# Designing a nanobody against a bacterial carrier domain

The target is a carrier domain-containing protein from a Verrucomicrobiota bacterium, and the sequence used here may be just one domain of it. The binding site is mostly helical, centered on the stretch from Q86 to N101.

Target sequence: MNDPENIVAAIYRAVDWINGELPRDRQLIKTTETRLLGSQSVLDSMHLVSLIVTIEREVEDAFGVALTLADERALSMKESPFRSIQSLADYIGILIIDARNG

Starting nanobody: QVQLQESGGGLVQAGGSLRLSCAVSGSGIYVSNMGWYRQAPGKQREFVASISFLGSTNYRDSVKGRFTISRDNAKNTVYLQMNSLKPEDTAVYYCNAKVYRKGDPYPEYDYWGQGTQVTVSS

Structure prediction before any mutation:
Amino acid sequence: MNDPENIVAAIYRAVDWINGELPRDRQLIKTTETRLLGSQSVLDSMHLVSLIVTIEREVEDAFGVALTLADERALSMKESPFRSIQSLADYIGILIIDARNG
Amino acid sequence: QVQLQESGGGLVQAGGSLRLSCAVSGSGIYVSNMGWYRQAPGKQREFVASISFLGSTNYRDSVKGRFTISRDNAKNTVYLQMNSLKPEDTAVYYCNAKVYRKGDPYPEYDYWGQGTQVTVSS
């Protein structure tokens, strides 16, 4: 069973990377409640996609599982898994298990 | 197909405790968020507590410190430990779960249990 802290750590490494591309007033705060989508998010759509792709790479490096997270259907869902870091971590946890039990 | 089975409701004196359980059954599924809602007669259904797949919890303010939500992912079961019960906790308690199908990265539906009655007498 994957450690929740390891999933969040992979996301935070991706956040560190994207923050290097952002001015200080647009940098993401590293908390599980941080919004990634919606009016309370500081990310534009291009940086959101870049973050998601970076998270895919960090997850593959950490867990050995290639996931496809960058999907417009998931981004437009009413209860999108991308609404916050916490929701994304939970979603990644399910996808890792699904990929390994596949 | 997917079914939610609640148990543990009943009649209890004020100050007492109850433990609710809700098991999610079905083949080829992963259970994501699970939670408890309640509805008293003549009132709207209200949020009580939730727990994410990775264990993050949220509580209605009025139950915080008295109720504890937990889950067993191996059994697809969510629990609500209700301590220091008050007459205002009297309601039908409903289990809720969001379910993913194996091989499908998107949740299909919110599923609801049939409810279990909790009655707290003074």

Residues are numbered sequentially along each chain, without an antibody numbering scheme. Every structure here is a model, and every effect on binding is calculated from those models rather than measured.

At the start, the nanobody's CDR1 and CDR2 loops lie against the target's D90, I94 and their neighbors, while CDR3 reaches toward Y91, R73 and M77. Each variant is compared with the template, the best design so far.

## Y to Q at position 30, L to F at position 54

In CDR1, Y30 rests on the target's I94, I97 and D98. In CDR2, L54 touches the target's P4, A89 and D90, with a backbone hydrogen bond to D90. With both mutated, predicted affinity falls sharply. The model cannot place this variant reliably, and the loss cannot be pinned on either mutation.

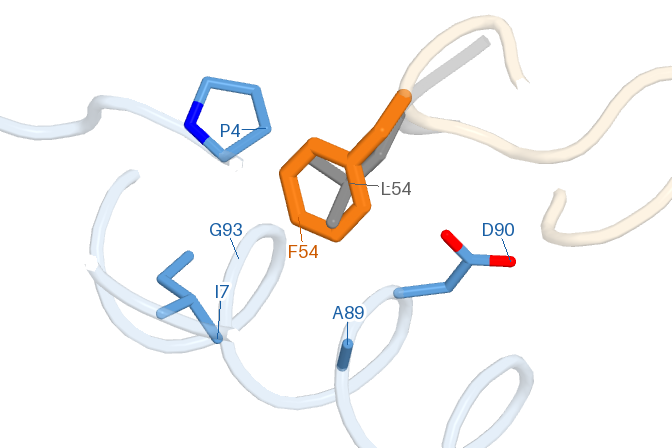
L to F at position 54 near the target's P4, A89 and D90, with the old side chain gray, the new one orange and target residues blue. Each close-up shows one of several predicted models, with close polar atoms joined by dashes; some don't hold up in repeat predictions, and the text doesn't count them.

## S to R at position 32, S to V at position 56

The binder's S32 only grazes the target's I94, and S56 sits against the target's Q86. The calculation strongly disfavors the pair. Again no dependable pose emerges, so there are no contacts to explain the result.

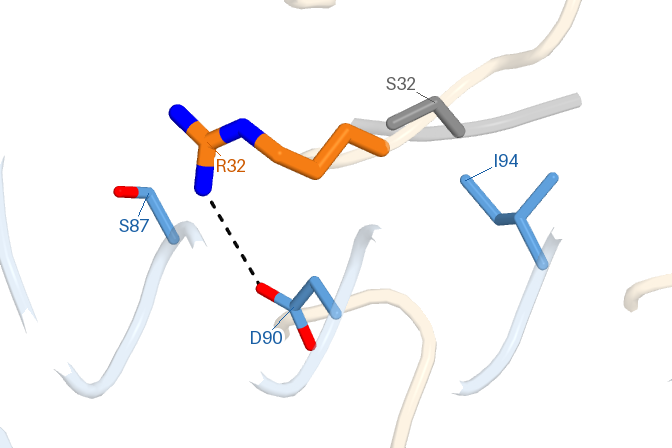
S to R at position 32, with the target's S87, D90 and I94.

## P to L at position 105

P105, in CDR3, hydrogen bonds through its backbone to the target's Y91. With leucine, predicted affinity rises, and this variant becomes the template.

L105 meets the target's L95, and the binder's Y30 gains a hydrogen bond to D98. The bond to Y91 goes, as do the binder's K98 salt bridge to E79 and its P107 contact with M77. The new hydrophobic contact plausibly helps outweigh those losses.

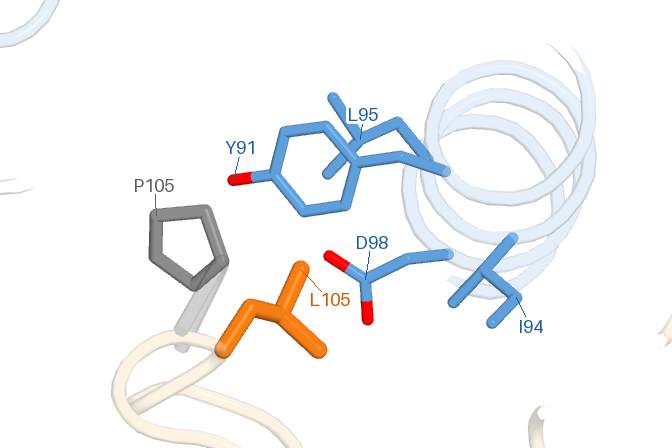
P to L at position 105, beside the target's Y91, L95 and D98.

## Y to L at position 106

Y106 lies against the target's R73, A74, M77 and P81, with a backbone hydrogen bond to R73. The calculation favors leucine, so it joins the template.

L106 keeps R73, A74 and M77 and picks up Y91, giving up P81 and the hydrogen bond. A compact aliphatic side chain may fit this largely nonpolar patch more easily than a ring.

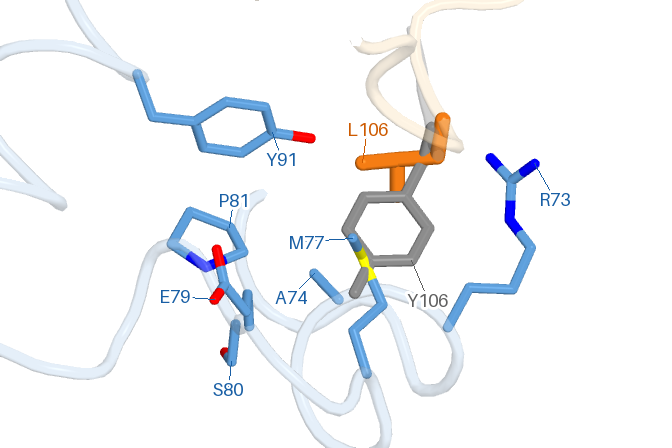
Y to L at position 106, among the target's R73, A74, M77, P81 and Y91.

## Y to N at position 30

The binder's Y30 now covers the target's I94, I97 and D98 and hydrogen bonds to D98. Asparagine brings a steep drop in predicted affinity.

N30 retains the hydrogen bond but packs only against I94, and the binder's F53 loses its packing with D90. The hydrogen bond apparently cannot replace the ring's broad surface.

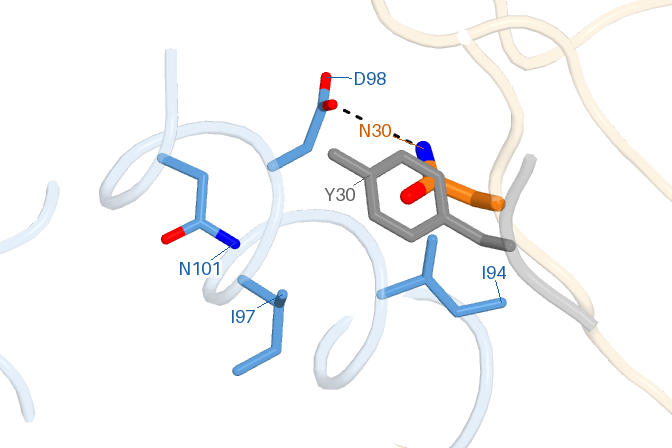
Y to N at position 30, facing the target's I94, I97 and D98.

## S to N at position 32, Y to F at position 100

The binder's S32 is just within reach of the target's I94, while Y100 presses on Y91 and I94. Predicted affinity rises substantially, and both mutations are carried forward.

N32 makes fuller contact with I94, and F100 keeps the tyrosine's partners. Nearby, the binder's L105 gains a backbone hydrogen bond to Y91, and L106 adds D71 and P81. Closer packing at 32 could help, as could removing a hydroxyl from a hydrophobic spot at 100, but their contributions cannot be separated.

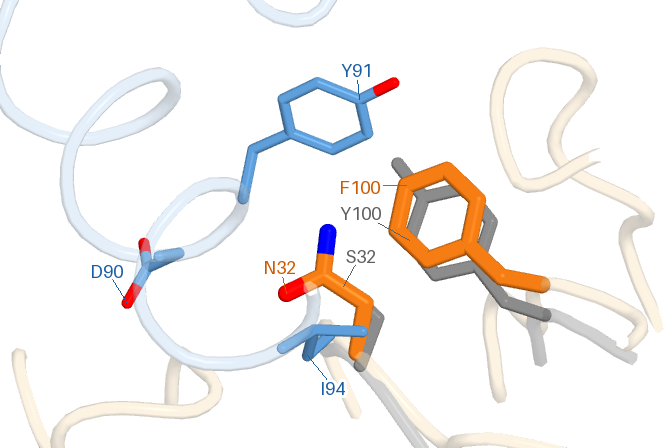
S to N at position 32 and Y to F at position 100, with the target's D90, Y91 and I94.

## L to V at position 54

In this template, L54 touches the target's P4, I7, A89 and D90 and keeps its backbone bond to D90. Valine is heavily disfavored by the calculation.

V54 preserves those contacts except I7, suggesting that leucine's extra reach matters. CDR3 contacts shift too, with the binder's L105 losing Y91 and L95, and new hydrogen bonds to the target's Q86 and R73 do not compensate.

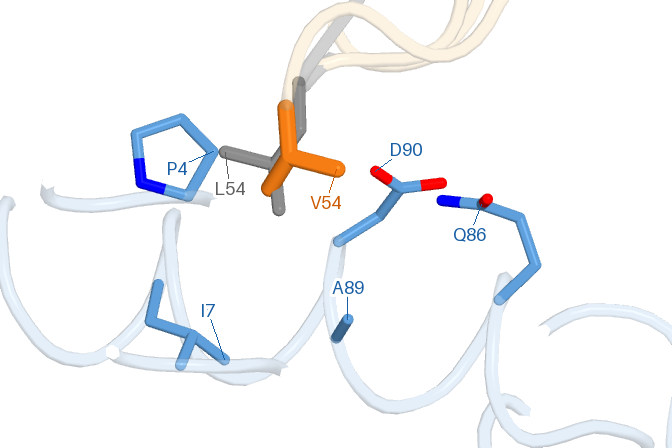
L to V at position 54, near the target's P4, I7, A89 and D90.

## F to W at position 53

The binder's F53 spreads across the target's D90, G93, I94 and I97, and its backbone hydrogen bonds to D90. Predicted affinity falls a long way with tryptophan.

W53 loses both G93 and the backbone bond. Glycine leaves a shallow hollow on a helix, and the larger ring may be unable to settle into it.

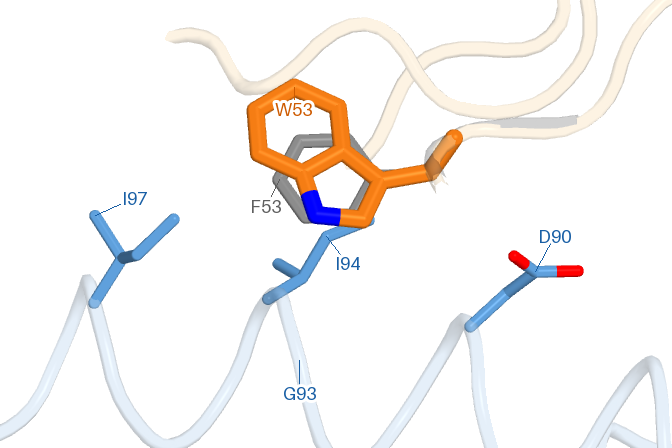
F to W at position 53, over the target's D90, G93, I94 and I97.

## F to T at position 53

Threonine puts a small polar side chain in place of the ring that covers the target's G93, I94 and I97. The calculation comes out strongly against it. No trustworthy pose is found, so the idea that it leaves this hydrophobic patch uncovered rests on chemistry alone.

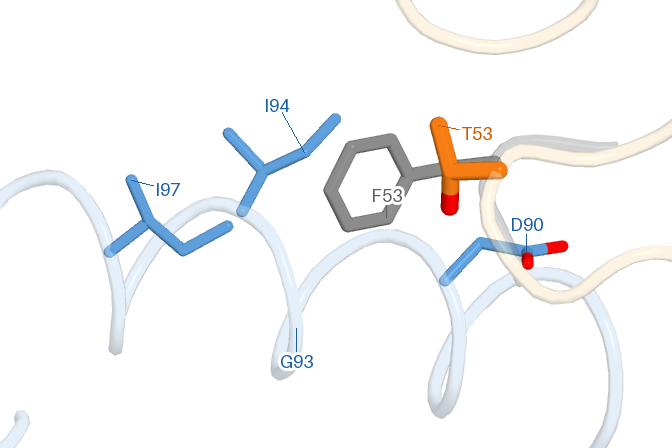
F to T at position 53, laid onto the template's pose, with the target's D90, G93, I94 and I97.

## L to P at position 105

This mutation restores the starting residue. L105 currently contacts the target's L95 and D98, with a backbone bond to Y91. Predicted affinity drops markedly.

P105 merely brushes Y91 and makes none of the other contacts. Its ring, tied back to the backbone, probably lacks the reach for L95.

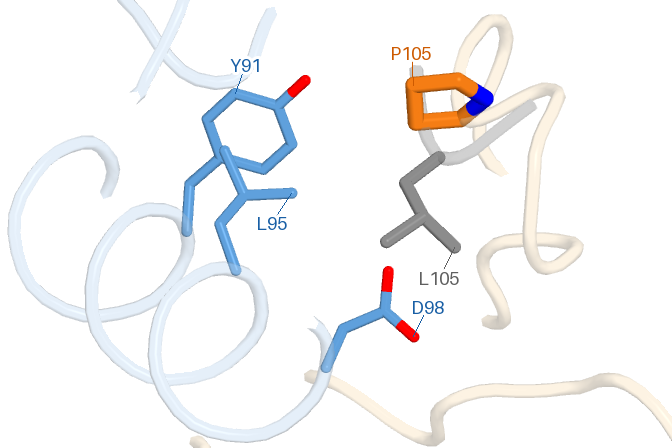
L to P at position 105, with the target's Y91, L95 and D98.

## S to Y at position 56

The binder's S56 touches only the target's Q86. Tyrosine is disfavored by the calculation.

Y56 keeps Q86 and extends to the target's T32, while the binder's L105 loses its bond to Y91. Extra bulk seems to buy little at this polar edge.

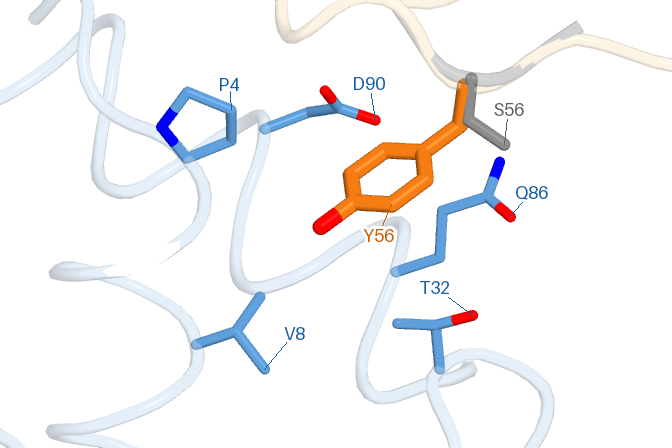
S to Y at position 56, near the target's T32 and Q86.

## F to L at position 53

Leucine keeps position 53 hydrophobic but removes the ring lying across the target's D90, G93, I94 and I97. The fall in predicted affinity is large.

L53 holds only G93 and I94, and its backbone bond to D90 is gone. The binder's N32 and L105 lose contacts as well. Taken with tryptophan and threonine, this suggests the site needs phenylalanine's particular size and flat shape.

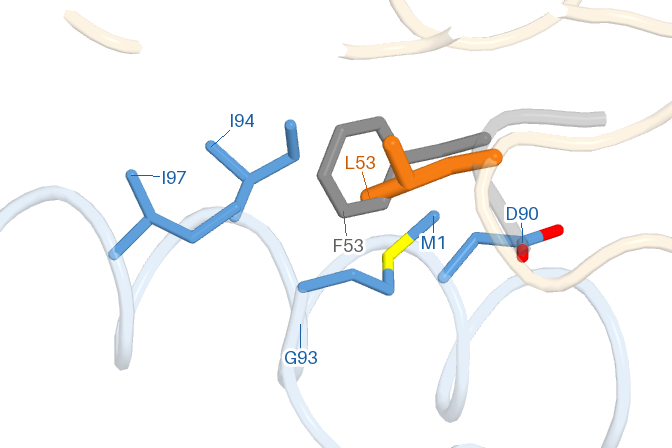
F to L at position 53, against the target's D90, G93, I94 and I97.

## Y to R at position 30

Y30 now rests on the target's I94 and D98, hydrogen bonding to D98 and N101. The calculation strongly disfavors arginine.

R30 keeps the packing partners and forms a salt bridge with D98, but loses the bond to N101. The binder's D104 also loses its salt bridge to R73, and L105 loses Y91 and D98. An exposed charge pair may be a poor trade for a rigid ring.

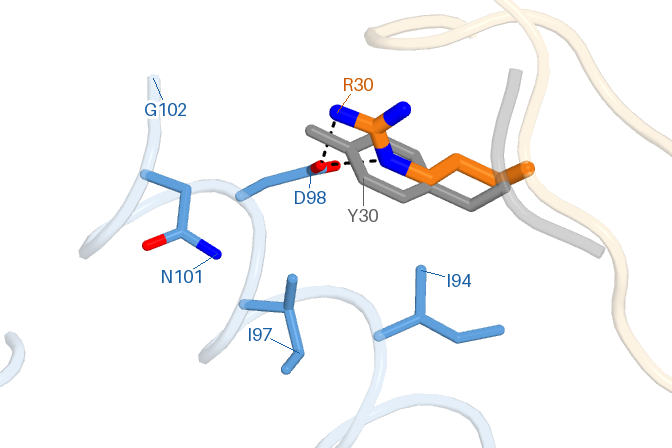
Y to R at position 30, beside the target's I94, D98 and N101.

## L to Y at position 105

Here an aromatic ring replaces the leucine that touches the target's L95 and D98 and bonds to Y91. Predicted affinity falls.

Y105 lies against Y91, L95 and D98 and hydrogen bonds to D98, though the backbone bond to Y91 disappears. That loss may matter, but the contacts do not clearly explain the decline.

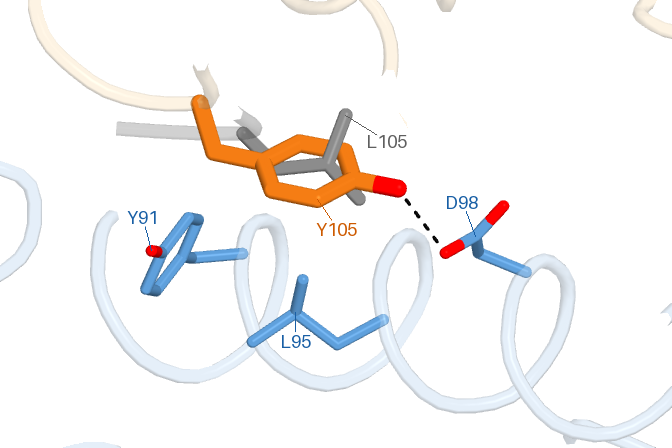
L to Y at position 105, among the target's Y91, L95 and D98.

## Y to K at position 30

Lysine puts a flexible, positive side chain where Y30 meets the target's I94, D98 and N101. Predicted affinity ends up far below the template's.

Like arginine, K30 touches I94, makes a salt bridge with D98 and misses N101. This time nothing changes elsewhere, which points more directly to the loss of the tyrosine itself.

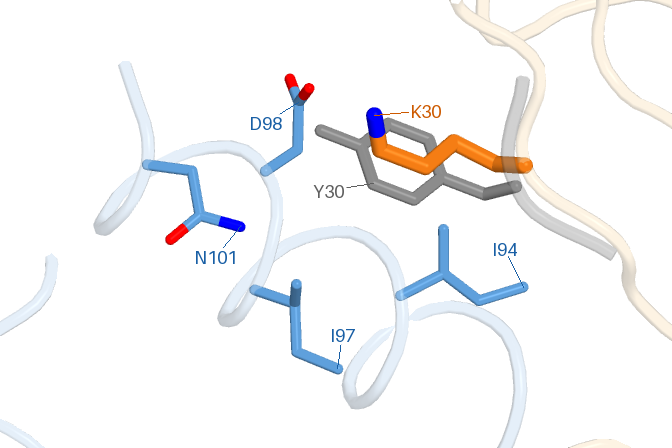
Y to K at position 30, with the target's I94, D98 and N101.

## S to M at position 56

Methionine lengthens the side chain that sits against the target's Q86. The calculation disfavors the change.

M56 adds the target's T32, as tyrosine did, again without benefit. Large, mostly nonpolar side chains may be poorly matched to these polar neighbors.

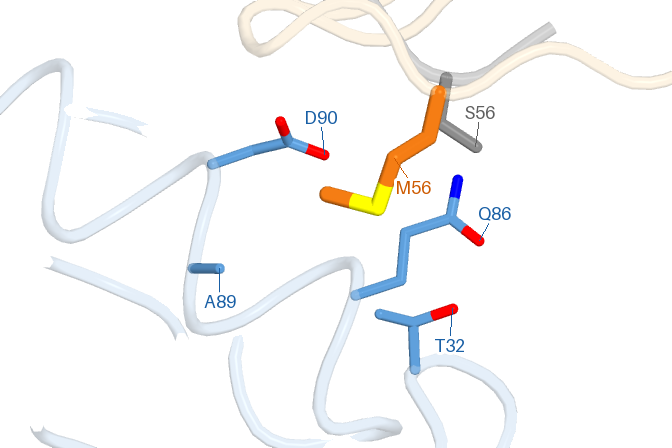
S to M at position 56, near the target's T32 and Q86.

## Y to W at position 30, S to N at position 56

The binder's Y30 contacts the target's I94, D98 and N101, and S56 contacts Q86. Predicted affinity is essentially unchanged, and the template stays.

W30 spans I94, I97, D98 and N101, keeping the hydrogen bond to D98 but not to N101. N56 still touches Q86. This fits a preference for an aromatic at 30 and a small polar residue at 56, although the two effects could be cancelling.

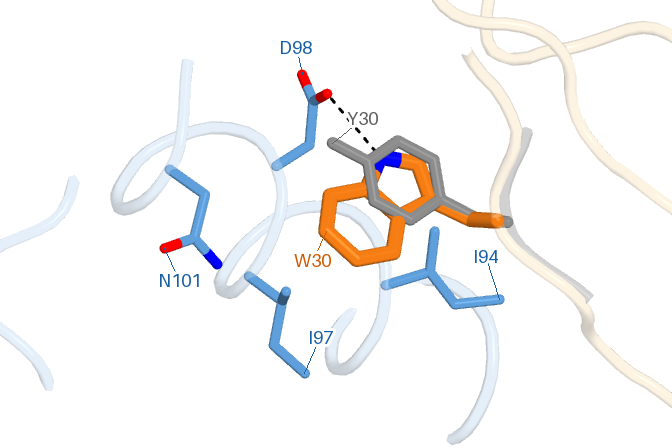
Y to W at position 30, over the target's I94, I97, D98 and N101.

## The resulting design

The best design carries P to L at position 105, Y to L at position 106, S to N at position 32 and Y to F at position 100. Its predicted affinity is far above the starting nanobody's, and its interface is modelled with confidence.

Final sequence: QVQLQESGGGLVQAGGSLRLSCAVSGSGIYVNNMGWYRQAPGKQREFVASISFLGSTNYRDSVKGRFTISRDNAKNTVYLQMNSLKPEDTAVYYCNAKVFRKGDLLPEYDYWGQGTQVTVSS

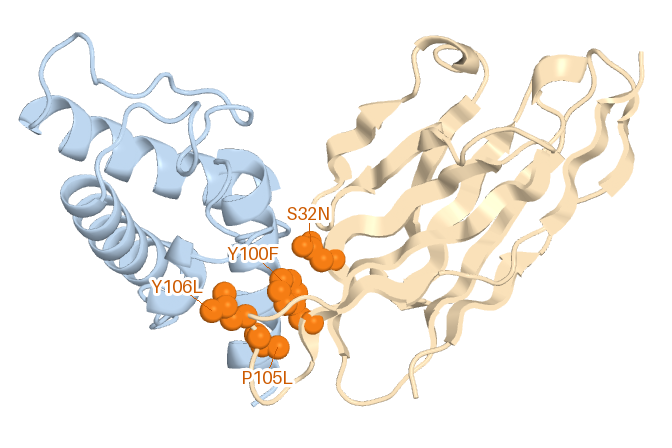
The whole final complex, with the target pale blue, the nanobody pale orange and the side chains that differ from the start as orange spheres.

## What this target wants from a binder

The predictions favor close, well-sized packing along the target's helix from A89 to D98. In CDR2, that means phenylalanine at 53 over G93, I94 and I97, and leucine at 54 reaching I7. Both hydrogen bond to D90 through their backbones, and S52 bonds to it too.

In CDR1, they favor an aromatic at 30, against the target's I94 and D98. In CDR3, they favor leucine at 105 against L95, and leucine at 106 against A74 and M77. The binder's N32 and F100, both on I94, are favored as a pair.

The calculations argue against resizing the side chain at 53, shortening it at 54, placing proline or tyrosine at 105, and adding bulk at 56. They also disfavor trading the ring at 30 for a small polar or positively charged residue, even one that forms a salt bridge with the target's D98.